# Reshaping a minibinder on the surface of an archaeal alpha hydrolase

The surface covered by this minibinder, on an alpha hydrolase from Archaea, consisted of two helical stretches and a short loop. It was mostly acidic, with an arginine and a few hydrophobic side chains among the carboxylates.

Target sequence: MEEVALLSSGGKDSSLAAFILKKLGYEVKLVNVNFGILDSWKVVKEVAEKLNCKFSVLRLKRKIFDEACDIILEDGYPNNGIKFIHLRALEELARRNDKIGDGTRRDDKVPMLSLGEMRSIEDRFNVEYIAPLRGFGYKTVRDLSTRIFIIEEGEDITKGDYEAELREELPLTLFPKHKQSRVVGVKEHV

Starting binder, 66 residues: MRVDLTGMSQEELYRFYLYVRAARKARRAKGLATPASEEDDLTLQRALRRAIRKAGVKERLIVELN

Modelled complex:
């Protein structure tokens, strides 16, 4: 049985990606990036338990966090810094796993990899990068995830996304408010 | 070396932060960065980011560098 190390925030996108991979016959390990600033990884561990997935925390070096903070503060906008962390996380997964992935969608602005970035990681590390949602947009992912998961939504939902720890070191005005979601269960008949 | 941030406004801190950032980039581009200068840059940049997040320095704040 082949294993996929899948980056996860505990939200609907990465959880749907995990669900699809399990249906395809993979063993899934959910991996949460954490810099040691918050215990937000615990939320993702709970999601992994609900999804019957393995779980681990990827502790990235503080220098990566500092560089992301600097990118964001200089830009006045979080996207490039978040993408920087995501790429560094995928590279670290690639050093230790044969198959790696994330829950990025077709219509994501960040942290979606370009084709060149995908090829680069696969070639440099001799791995397969799997993004099961790349053929799906927001509407399809929402429709599928609401049929499968019990989802908690709101602007103040605790989640294990990249912004959780970044908000501890950067002005909150740099992070646009938006509705967030967290998977809290799997619906009974799926 | 000691860098005194006491009493600096958020705007002053941000301008100083950009200066420190540019200086770091220049040292790295010229091959003049050392382990000591890299440590100082990180220490100062972290302190400046935190002060900017708090919207200024309201109490005494001294940053110790090599």
């Amino acid at each position: 049985m082949e294993e996929v190390a899948l980056l996860s925030s505990g939200g609907k996108d990465s959880s749907l990606a995990a669900f699809i991979l399990k249906k395809l016959g993979y063993e899934v390990k959910l991996v949460n990036v954490n810099f040691g600033i918050l215990d937000s990884w615990k939320v993702v561990k709970e999601v992994a338990e609900k999804l019957n997935c393995k779980f681990s925390v990827l502790r990235l070096k503080r220098k990566i966090f500092d560089e992301a903070c600097d990118i964001i503060l200089e830009d006045g906008y979080p996207n490039n810094g978040i993408k920087f962390i995501h790429l560094r996380a995928l590279e670290e997964l690639a050093r230790r796993n044969d198959k790696i992935g994330d829950g990025t969608r077709r219509d994501d602005k960040v942290p979606m990899l370009s084709l060149g970035e995908m090829r680069s990681i696969e070639d440099r590390f001799n791995v397969e990068y799997i993004a099961p949602l790349r053929g799906f947009g927001y509407k399809t992912v929402r429709d599928l995830s609401t049929r499968i998961f019990i989802i908690e939504e709101g602007e103040d939902i605790t989640k294990g996304d990249y912004e959780a720890e970044l908000r501890e070191e950067l002005p909150l005005t740099l992070f646009p408010k938006h509705k967030q979601s967290r998977v809290v269960g799997v619906k009974e008949h799926v | 070396m000691r860098v005194d941030l006491t009493g600096m406004s958020q705007e002053e801190l941000y301008r100083f932060y950009l200066y420190v950032r540019a200086a770091r980039k220049a040292r790295r581009a010229k091959g003049l960065a050392t382990p000591a200068s890299e440590e100082d840059d990180l220490t100062l940049q972290r302190a400046l980011r935190r002060a900017i997040r708090k919207a200024g320095v309201k109490e005494r704040l001294i940053v110790e560098l090599n």

All structures and binding effects described here were computed, not measured.

From the binder's first helix, Tyr14 and Tyr17 lay against target Leu73, while Arg21, Arg24 and Lys25 shared salt bridges to target Glu67, Asp70 and Glu74. From its second helix, Arg46 and Arg49 paired with target Asp66, and Arg53 reached the target segment from Arg167 to Pro171. Each candidate carried replacements in the template, meaning the best design so far, and was compared with it.

## Candidate 1: L18F, Y19E, R46Y

Binder Leu18 only grazed target Glu74, and Tyr19 had no stable contact. Binder Arg46 formed a salt bridge with target Asp66 but sat near the like charge of target Arg62. The predicted effect was strongly positive, and this candidate became the template.

Phe18 packed against target Leu73 and Glu74, while Tyr46 lay on Arg62 and Asp66 and hydrogen-bonded to the latter. Glu19 stayed off the interface. Better packing and relief of charge repulsion probably outweighed the polar contacts lost from the first helix, though this comparison could not apportion the credit.

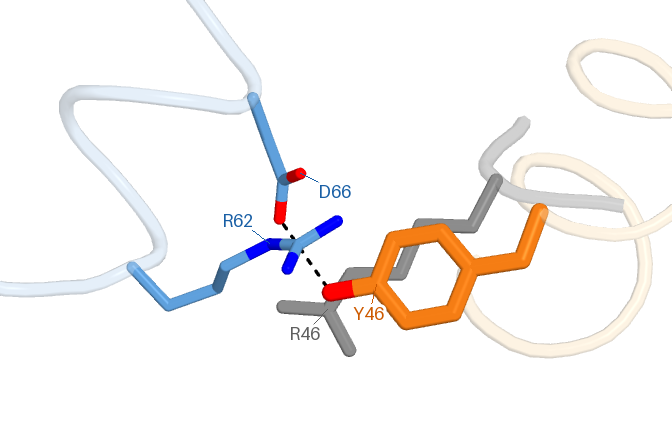
R46Y beside target Arg62 and Asp66, with the old side chain gray, the new one orange and target residues blue. The close-ups each come from a single predicted structure, whose polar contacts are dashed; some don't hold up in repeat predictions, and the text doesn't count them.

## Candidate 2: F18L, E19F, K58Q

Of these binder residues, only Phe18 touched the target, at Leu73 and Glu74. The replacements had a large negative predicted effect, and no reliable pose emerged. Loss of the ring was the likeliest cause, although the other changes could have contributed.

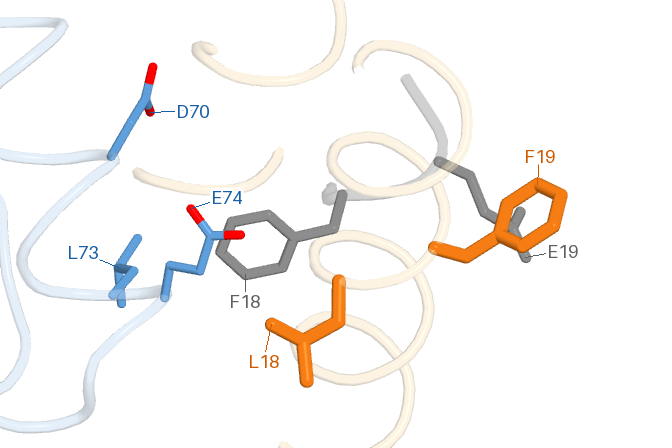
F18L and E19F, shown with target Asp70, Leu73 and Glu74.

## Candidate 3: L42K, R49Y, I52E, R53I

On the binder's second helix, Leu42 brushed target Asp66, Arg49 bridged Asp66 and Glu169, and Ile52 rested on Pro171. Binder Arg53 hydrogen-bonded to the target backbone at Arg167, Glu168 and Leu170. The prediction was strongly negative. The binder could not be placed with confidence, plausibly because neither tyrosine nor isoleucine could reproduce the arginines' polar network.

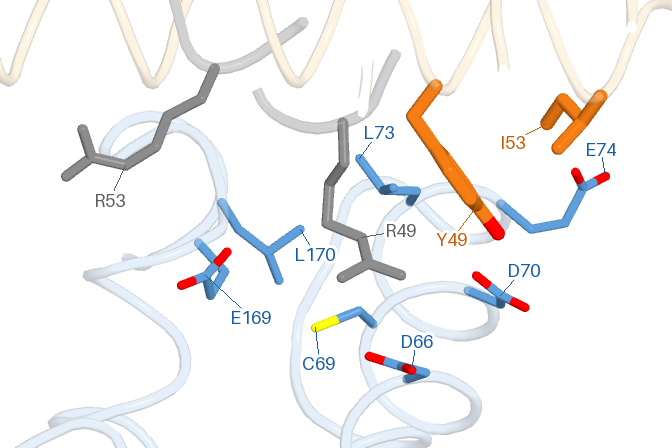
R49Y and R53I, with target residues including Asp66, Cys69, Glu169 and Leu170.

## Candidate 4: F18L

Binder Phe18, which covered target Leu73 and Glu74, was replaced alone. The predicted effect was negative and large.

Leu18 made no lasting contact. Binder Tyr46 also lost its hold on target Asp66, and Arg21 its salt bridge to Glu67. Hydrophobicity alone was apparently insufficient: the ring's reach and broad face seemed to help seat both helices.

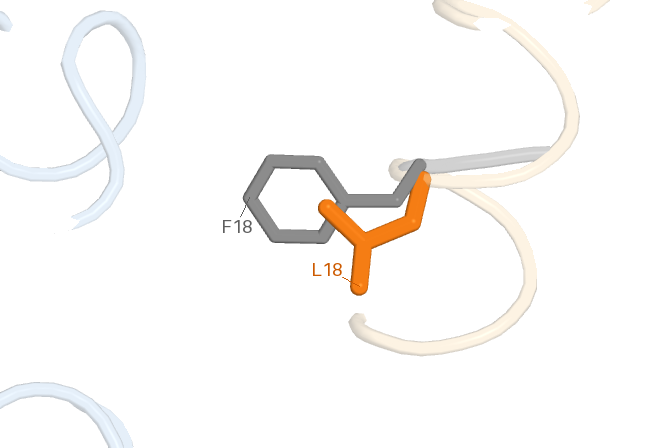
F18L, with the old binder superimposed on the new pose and no target residue near enough to draw.

## Candidate 5: F18L, I52E, R53E

In the template, Phe18 met target Leu73 and Glu74, Ile52 met Pro171, and Arg53 gripped the backbone nearby. Together the replacements were strongly negative in the prediction, leaving no dependable pose. New carboxylates near target Glu168 and Glu169 would probably be repelled, but F18L had been costly enough by itself to obscure their share.

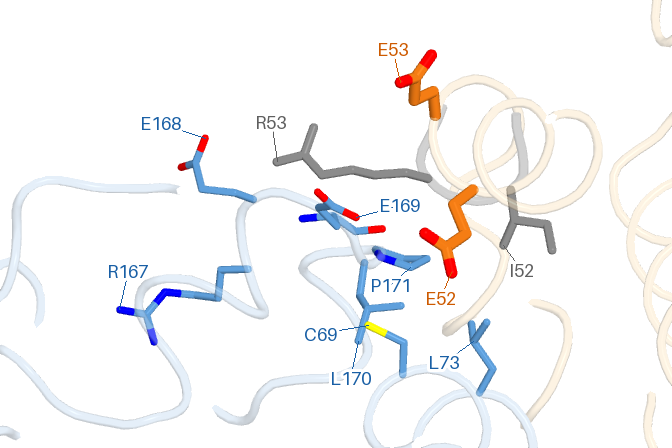
R53E and I52E, with the variant overlaid on the earlier pose, beside target Cys69, Leu73 and Arg167 through Pro171.

## Candidate 6: F18L, E19F, Y46R

Binder Phe18 lay on target Leu73 and Glu74, Tyr46 lay on Arg62 and Asp66, and Glu19 had no partner. A large negative effect was predicted, and the binder's placement became uncertain. Both contact positions had reverted to their starting residues, presumably giving up what the aromatics had supplied.

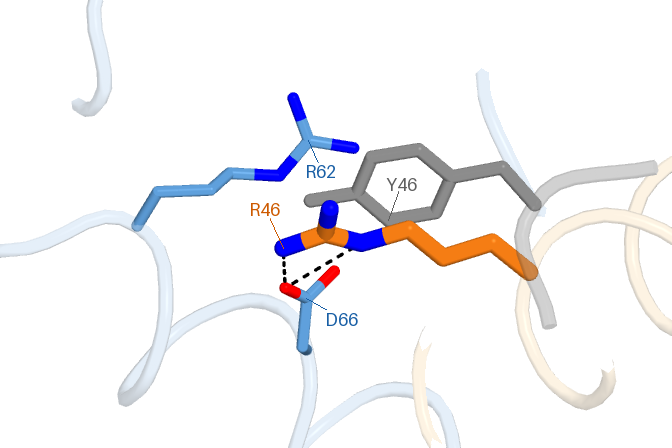
Y46R, shown with target Arg62 and Asp66.

## Candidate 7: R24E

Binder Arg24, on the first helix, only skimmed target Asp70. Reversing its charge had a positive predicted effect, and Glu24 entered the template.

The glutamate itself found no steady partner on the target. Instead, binder Lys25 gained salt bridges to target Glu67 and Asp70, Phe18 extended its packing to Asp70, and Arg21 released Glu67. The benefit was probably indirect, through rearrangement of neighbouring side chains.

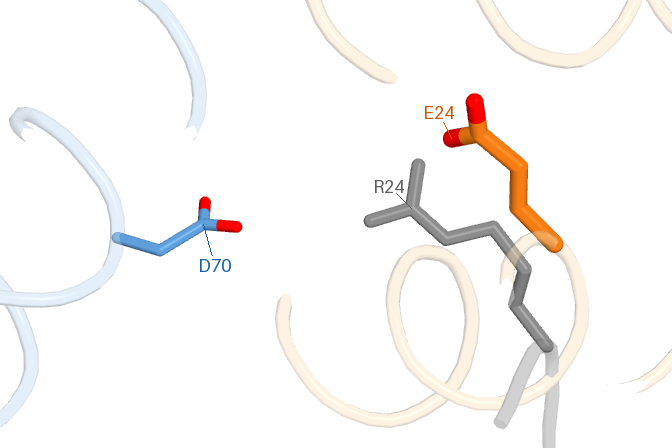
R24E, shown with target Asp70.

## Candidate 8: Q45M, Y46R, I52L, A55G

Binder Gln45 touched target Asp66, Tyr46 engaged Arg62 and Asp66, and Ile52 touched Pro171. Ala55, in a binder loop, had no contact. The predicted effect came out strongly negative.

Arg46 paired with target Asp66 but brought positive charge back beside Arg62. Met45 merely grazed target Asp70, Leu52 lay on Leu73, and binder Lys25 traded Glu67 and Asp70 for Glu74. Repulsion at position 46 was a reasonable suspect, though not isolated here.

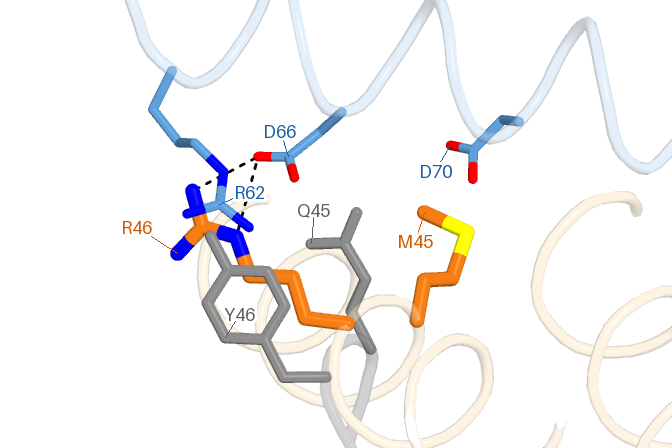
Y46R and Q45M near target Arg62, Asp66 and Asp70.

## Candidate 9: Y14R, F18W, K25E, Q45R

Binder Tyr14 and Phe18 shared target Leu73, with Phe18 also covering Asp70 and Glu74. Binder Lys25 paired with Glu67 and Asp70, and Gln45 leaned on Asp66. This combination gave a strongly negative prediction.

Trp18 kept the same packing partners and Arg45 gained a salt bridge to target Asp70, but Arg14 made only glancing contacts and Glu25 none that held. The losses at positions 14 and 25 offered the simplest explanation, leaving tryptophan's own merit unresolved.

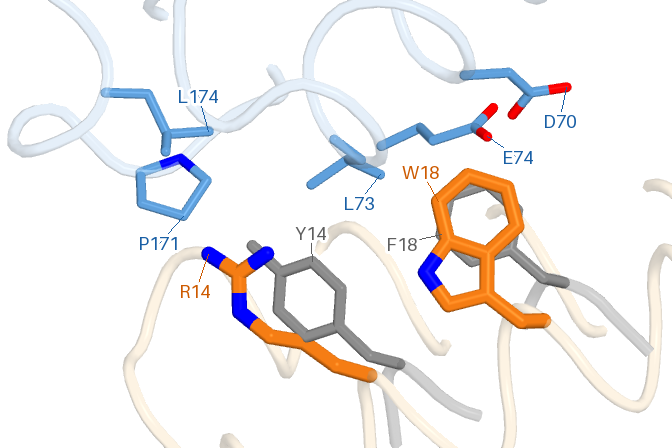
F18W and Y14R with target Asp70, Leu73, Glu74, Pro171 and Leu174.

## Candidate 10: Y46R

Binder Tyr46 rested against target Arg62 and hydrogen-bonded to Asp66. On its own, its replacement had a negative predicted effect.

Arg46 still pressed against target Arg62, now charge against like charge, and binder Arg53 lost its hydrogen bond to the Glu168 backbone. A neutral ring apparently suited this spot better, despite the surrounding acidity.

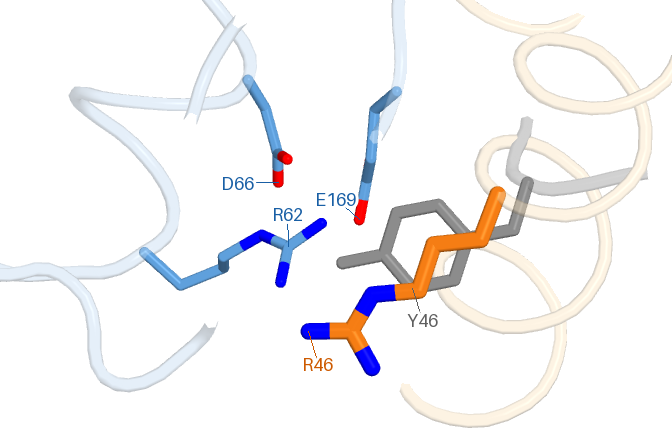
Y46R with target Arg62, Asp66 and Glu169.

## Candidate 11: R49E

Binder Arg49, though near target Arg62, formed salt bridges with Asp66 and Glu169 and lay against Cys69 and Leu73. The predicted effect of the reversal was strongly negative.

The binder adopted a different pose, with Glu49 pairing with target Arg106, hydrogen-bonding to Thr140 and touching Gly135 and Phe136. A carboxylate between two acids probably made the original site unfavorable, and the new contacts did not compensate.

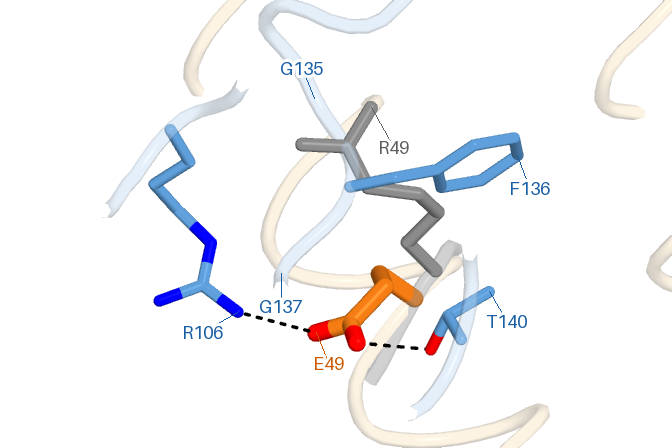
R49E, with the old binder superimposed on the new pose, near target Arg106, Gly135, Phe136, Gly137 and Thr140.

## Candidate 12: A23Q, K30R, R60P

Binder Ala23 and Lys30, on the first helix, and Arg60, in a loop, all lacked stable target contacts. The predicted effect was essentially neutral, so the template was retained. The new side chains also stayed clear of the target, which fitted the outcome, although binder Arg49 picked up packing against target Leu170.

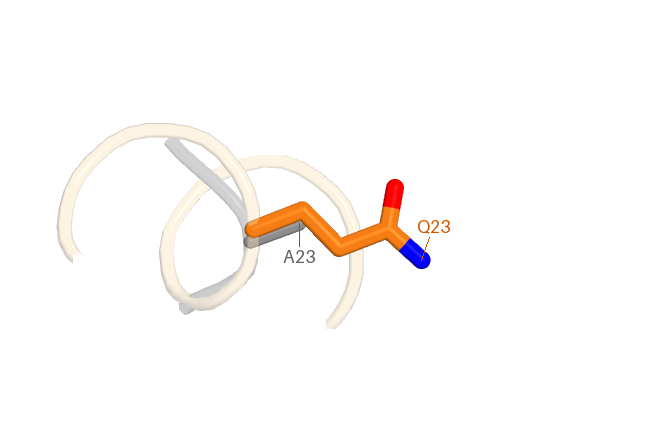
A23Q, with no target residue close enough to draw.

## Candidate 13: Y14F, Q45M, Y46R

Binder Tyr14 contacted target Leu73, Gln45 contacted Asp66, and Tyr46 spanned Arg62 and Asp66. The prediction was negative by a wide margin.

Phe14 preserved the Leu73 contact. Otherwise the pattern resembled candidate 8: Arg46 paired with target Asp66 close to Arg62, Met45 hardly reached Asp70, and binder Lys25 lost its salt bridges to Glu67 and Asp70. The shared Q45M and Y46R pair may therefore have disturbed the first helix's contacts.

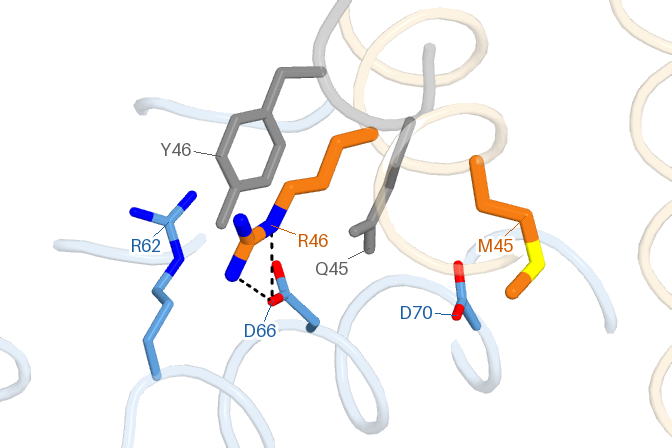
Y46R and Q45M alongside target Arg62, Asp66 and Asp70.

## Candidate 14: R28A, Q45M, K54R, R60P

Binder Gln45 lay against target Asp66, whereas Arg28, Lys54 and Arg60 had no persistent contacts. The predicted effect was positive, and all four replacements passed into the template.

With tyrosine next door, Met45 kept the packing on target Asp66, and binder Arg49 exchanged its Leu73 contact for Leu170. Methionine was evidently acceptable in this setting, but these small shifts did not explain the gain or single out a replacement.

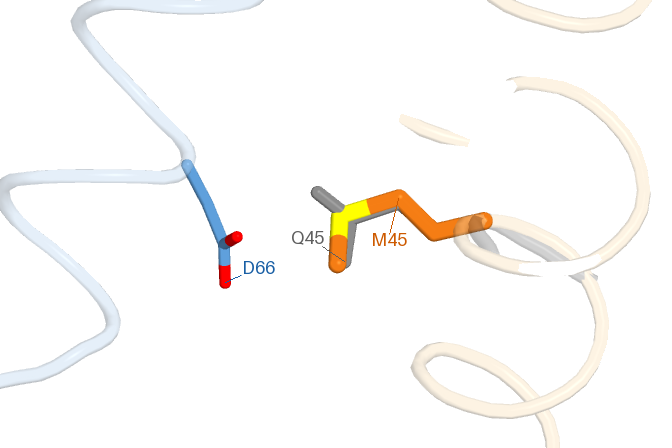
Q45M beside target Asp66.

## Candidate 15: Y14F, F18L, K30N, I52L

Binder Tyr14 touched target Leu73, Phe18 covered Asp70, Leu73 and Glu74, and Ile52 met Pro171, while Lys30 had no partner. The set had a large negative predicted effect and yielded no trustworthy pose. Conservative as the interface replacements looked, they included F18L, which could have accounted for much of the loss.

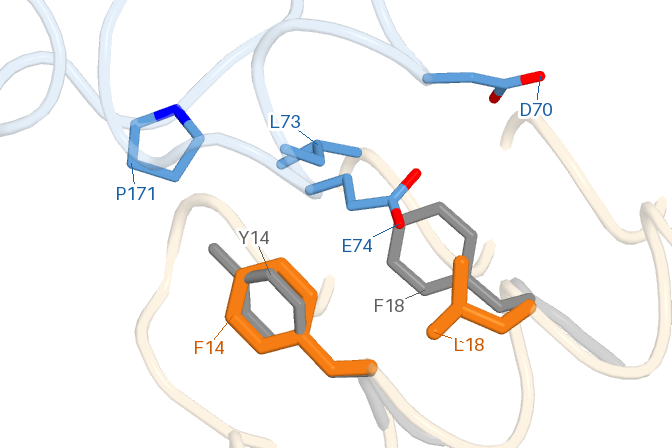
F18L and Y14F, with the variant overlaid on the earlier pose, near target Asp70, Leu73, Glu74 and Pro171.

## Candidate 16: Y14F, F18L, K30N, Y46R

These replacements involved binder Tyr14 and Phe18 around target Leu73, the noncontacting Lys30, and Tyr46 on target Arg62. Their predicted effect was strongly negative.

Phe14 held on to target Leu73, but Leu18 scarcely reached Glu74, and Arg46 again paired with Asp66 beside Arg62. Binder Lys25 lost its salt bridges and Met45 its packing. F18L and Y46R, each unfavorable alone, were the probable causes.

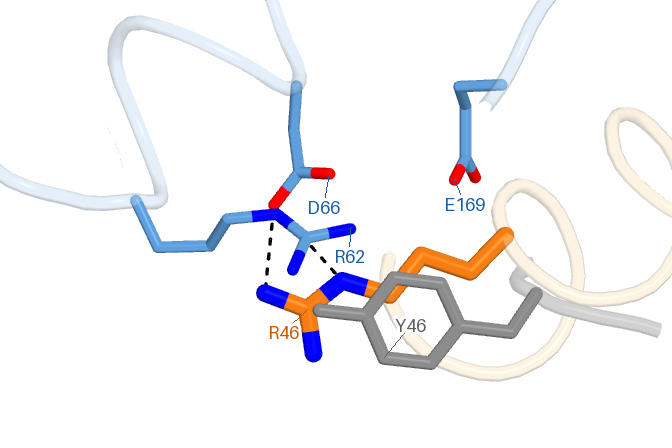
Y46R near target Arg62, Asp66 and Glu169.

## Candidate 17: Y14A

Binder Tyr14 packed against target Leu73. Trimming it to alanine had a negative predicted effect. Ala14 made no steady contact, suggesting that the ring provided useful cover for the leucine that a methyl group could not.

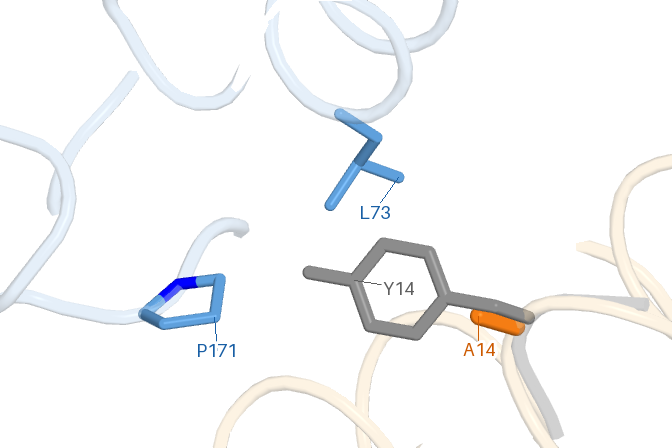
Y14A with target Leu73 and Pro171.

## The best design and what the target wanted

Candidate 14 was the best overall, with a strongly positive predicted effect relative to the start. It carried L18F, Y19E, R24E, R28A, Q45M, R46Y, K54R and R60P.

Final binder: MRVDLTGMSQEELYRFYFEVRAAEKARAAKGLATPASEEDDLTLMYALRRAIRRAGVKEPLIVELN

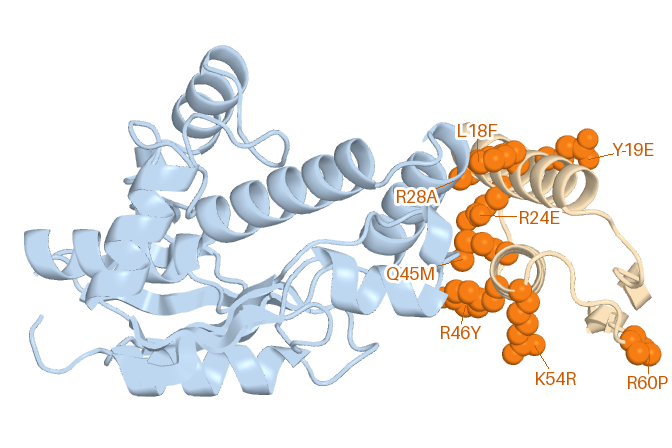
The whole final complex, with the target pale blue, the binder pale orange and side chains that differ from the start as orange spheres.

On the binder's first helix, the predictions favored an aromatic cluster around target Leu73: phenylalanine at 18, a ring at 14, and Tyr17, which was never varied. Beside it, binder Arg21 and Lys25 supplied positive charge for the target's Glu67 and Asp70 patch, while glutamate was preferred to arginine at 24, apparently indirectly.

On the second helix, they favored neutral tyrosine at 46 against target Arg62, and arginine at 49 between Asp66 and Glu169. Binder Met45 on target Asp66, Ile52 on Pro171 and Arg53 on the adjoining backbone completed the modelled interface, although none was tested alone.

The replacements to avoid, by these predictions, were leucine at 18, alanine at 14, arginine at 46 and glutamate at 49. This acidic surface favored positive charge where it met carboxylates, and aromatic rings over its leucine and beside its own arginine.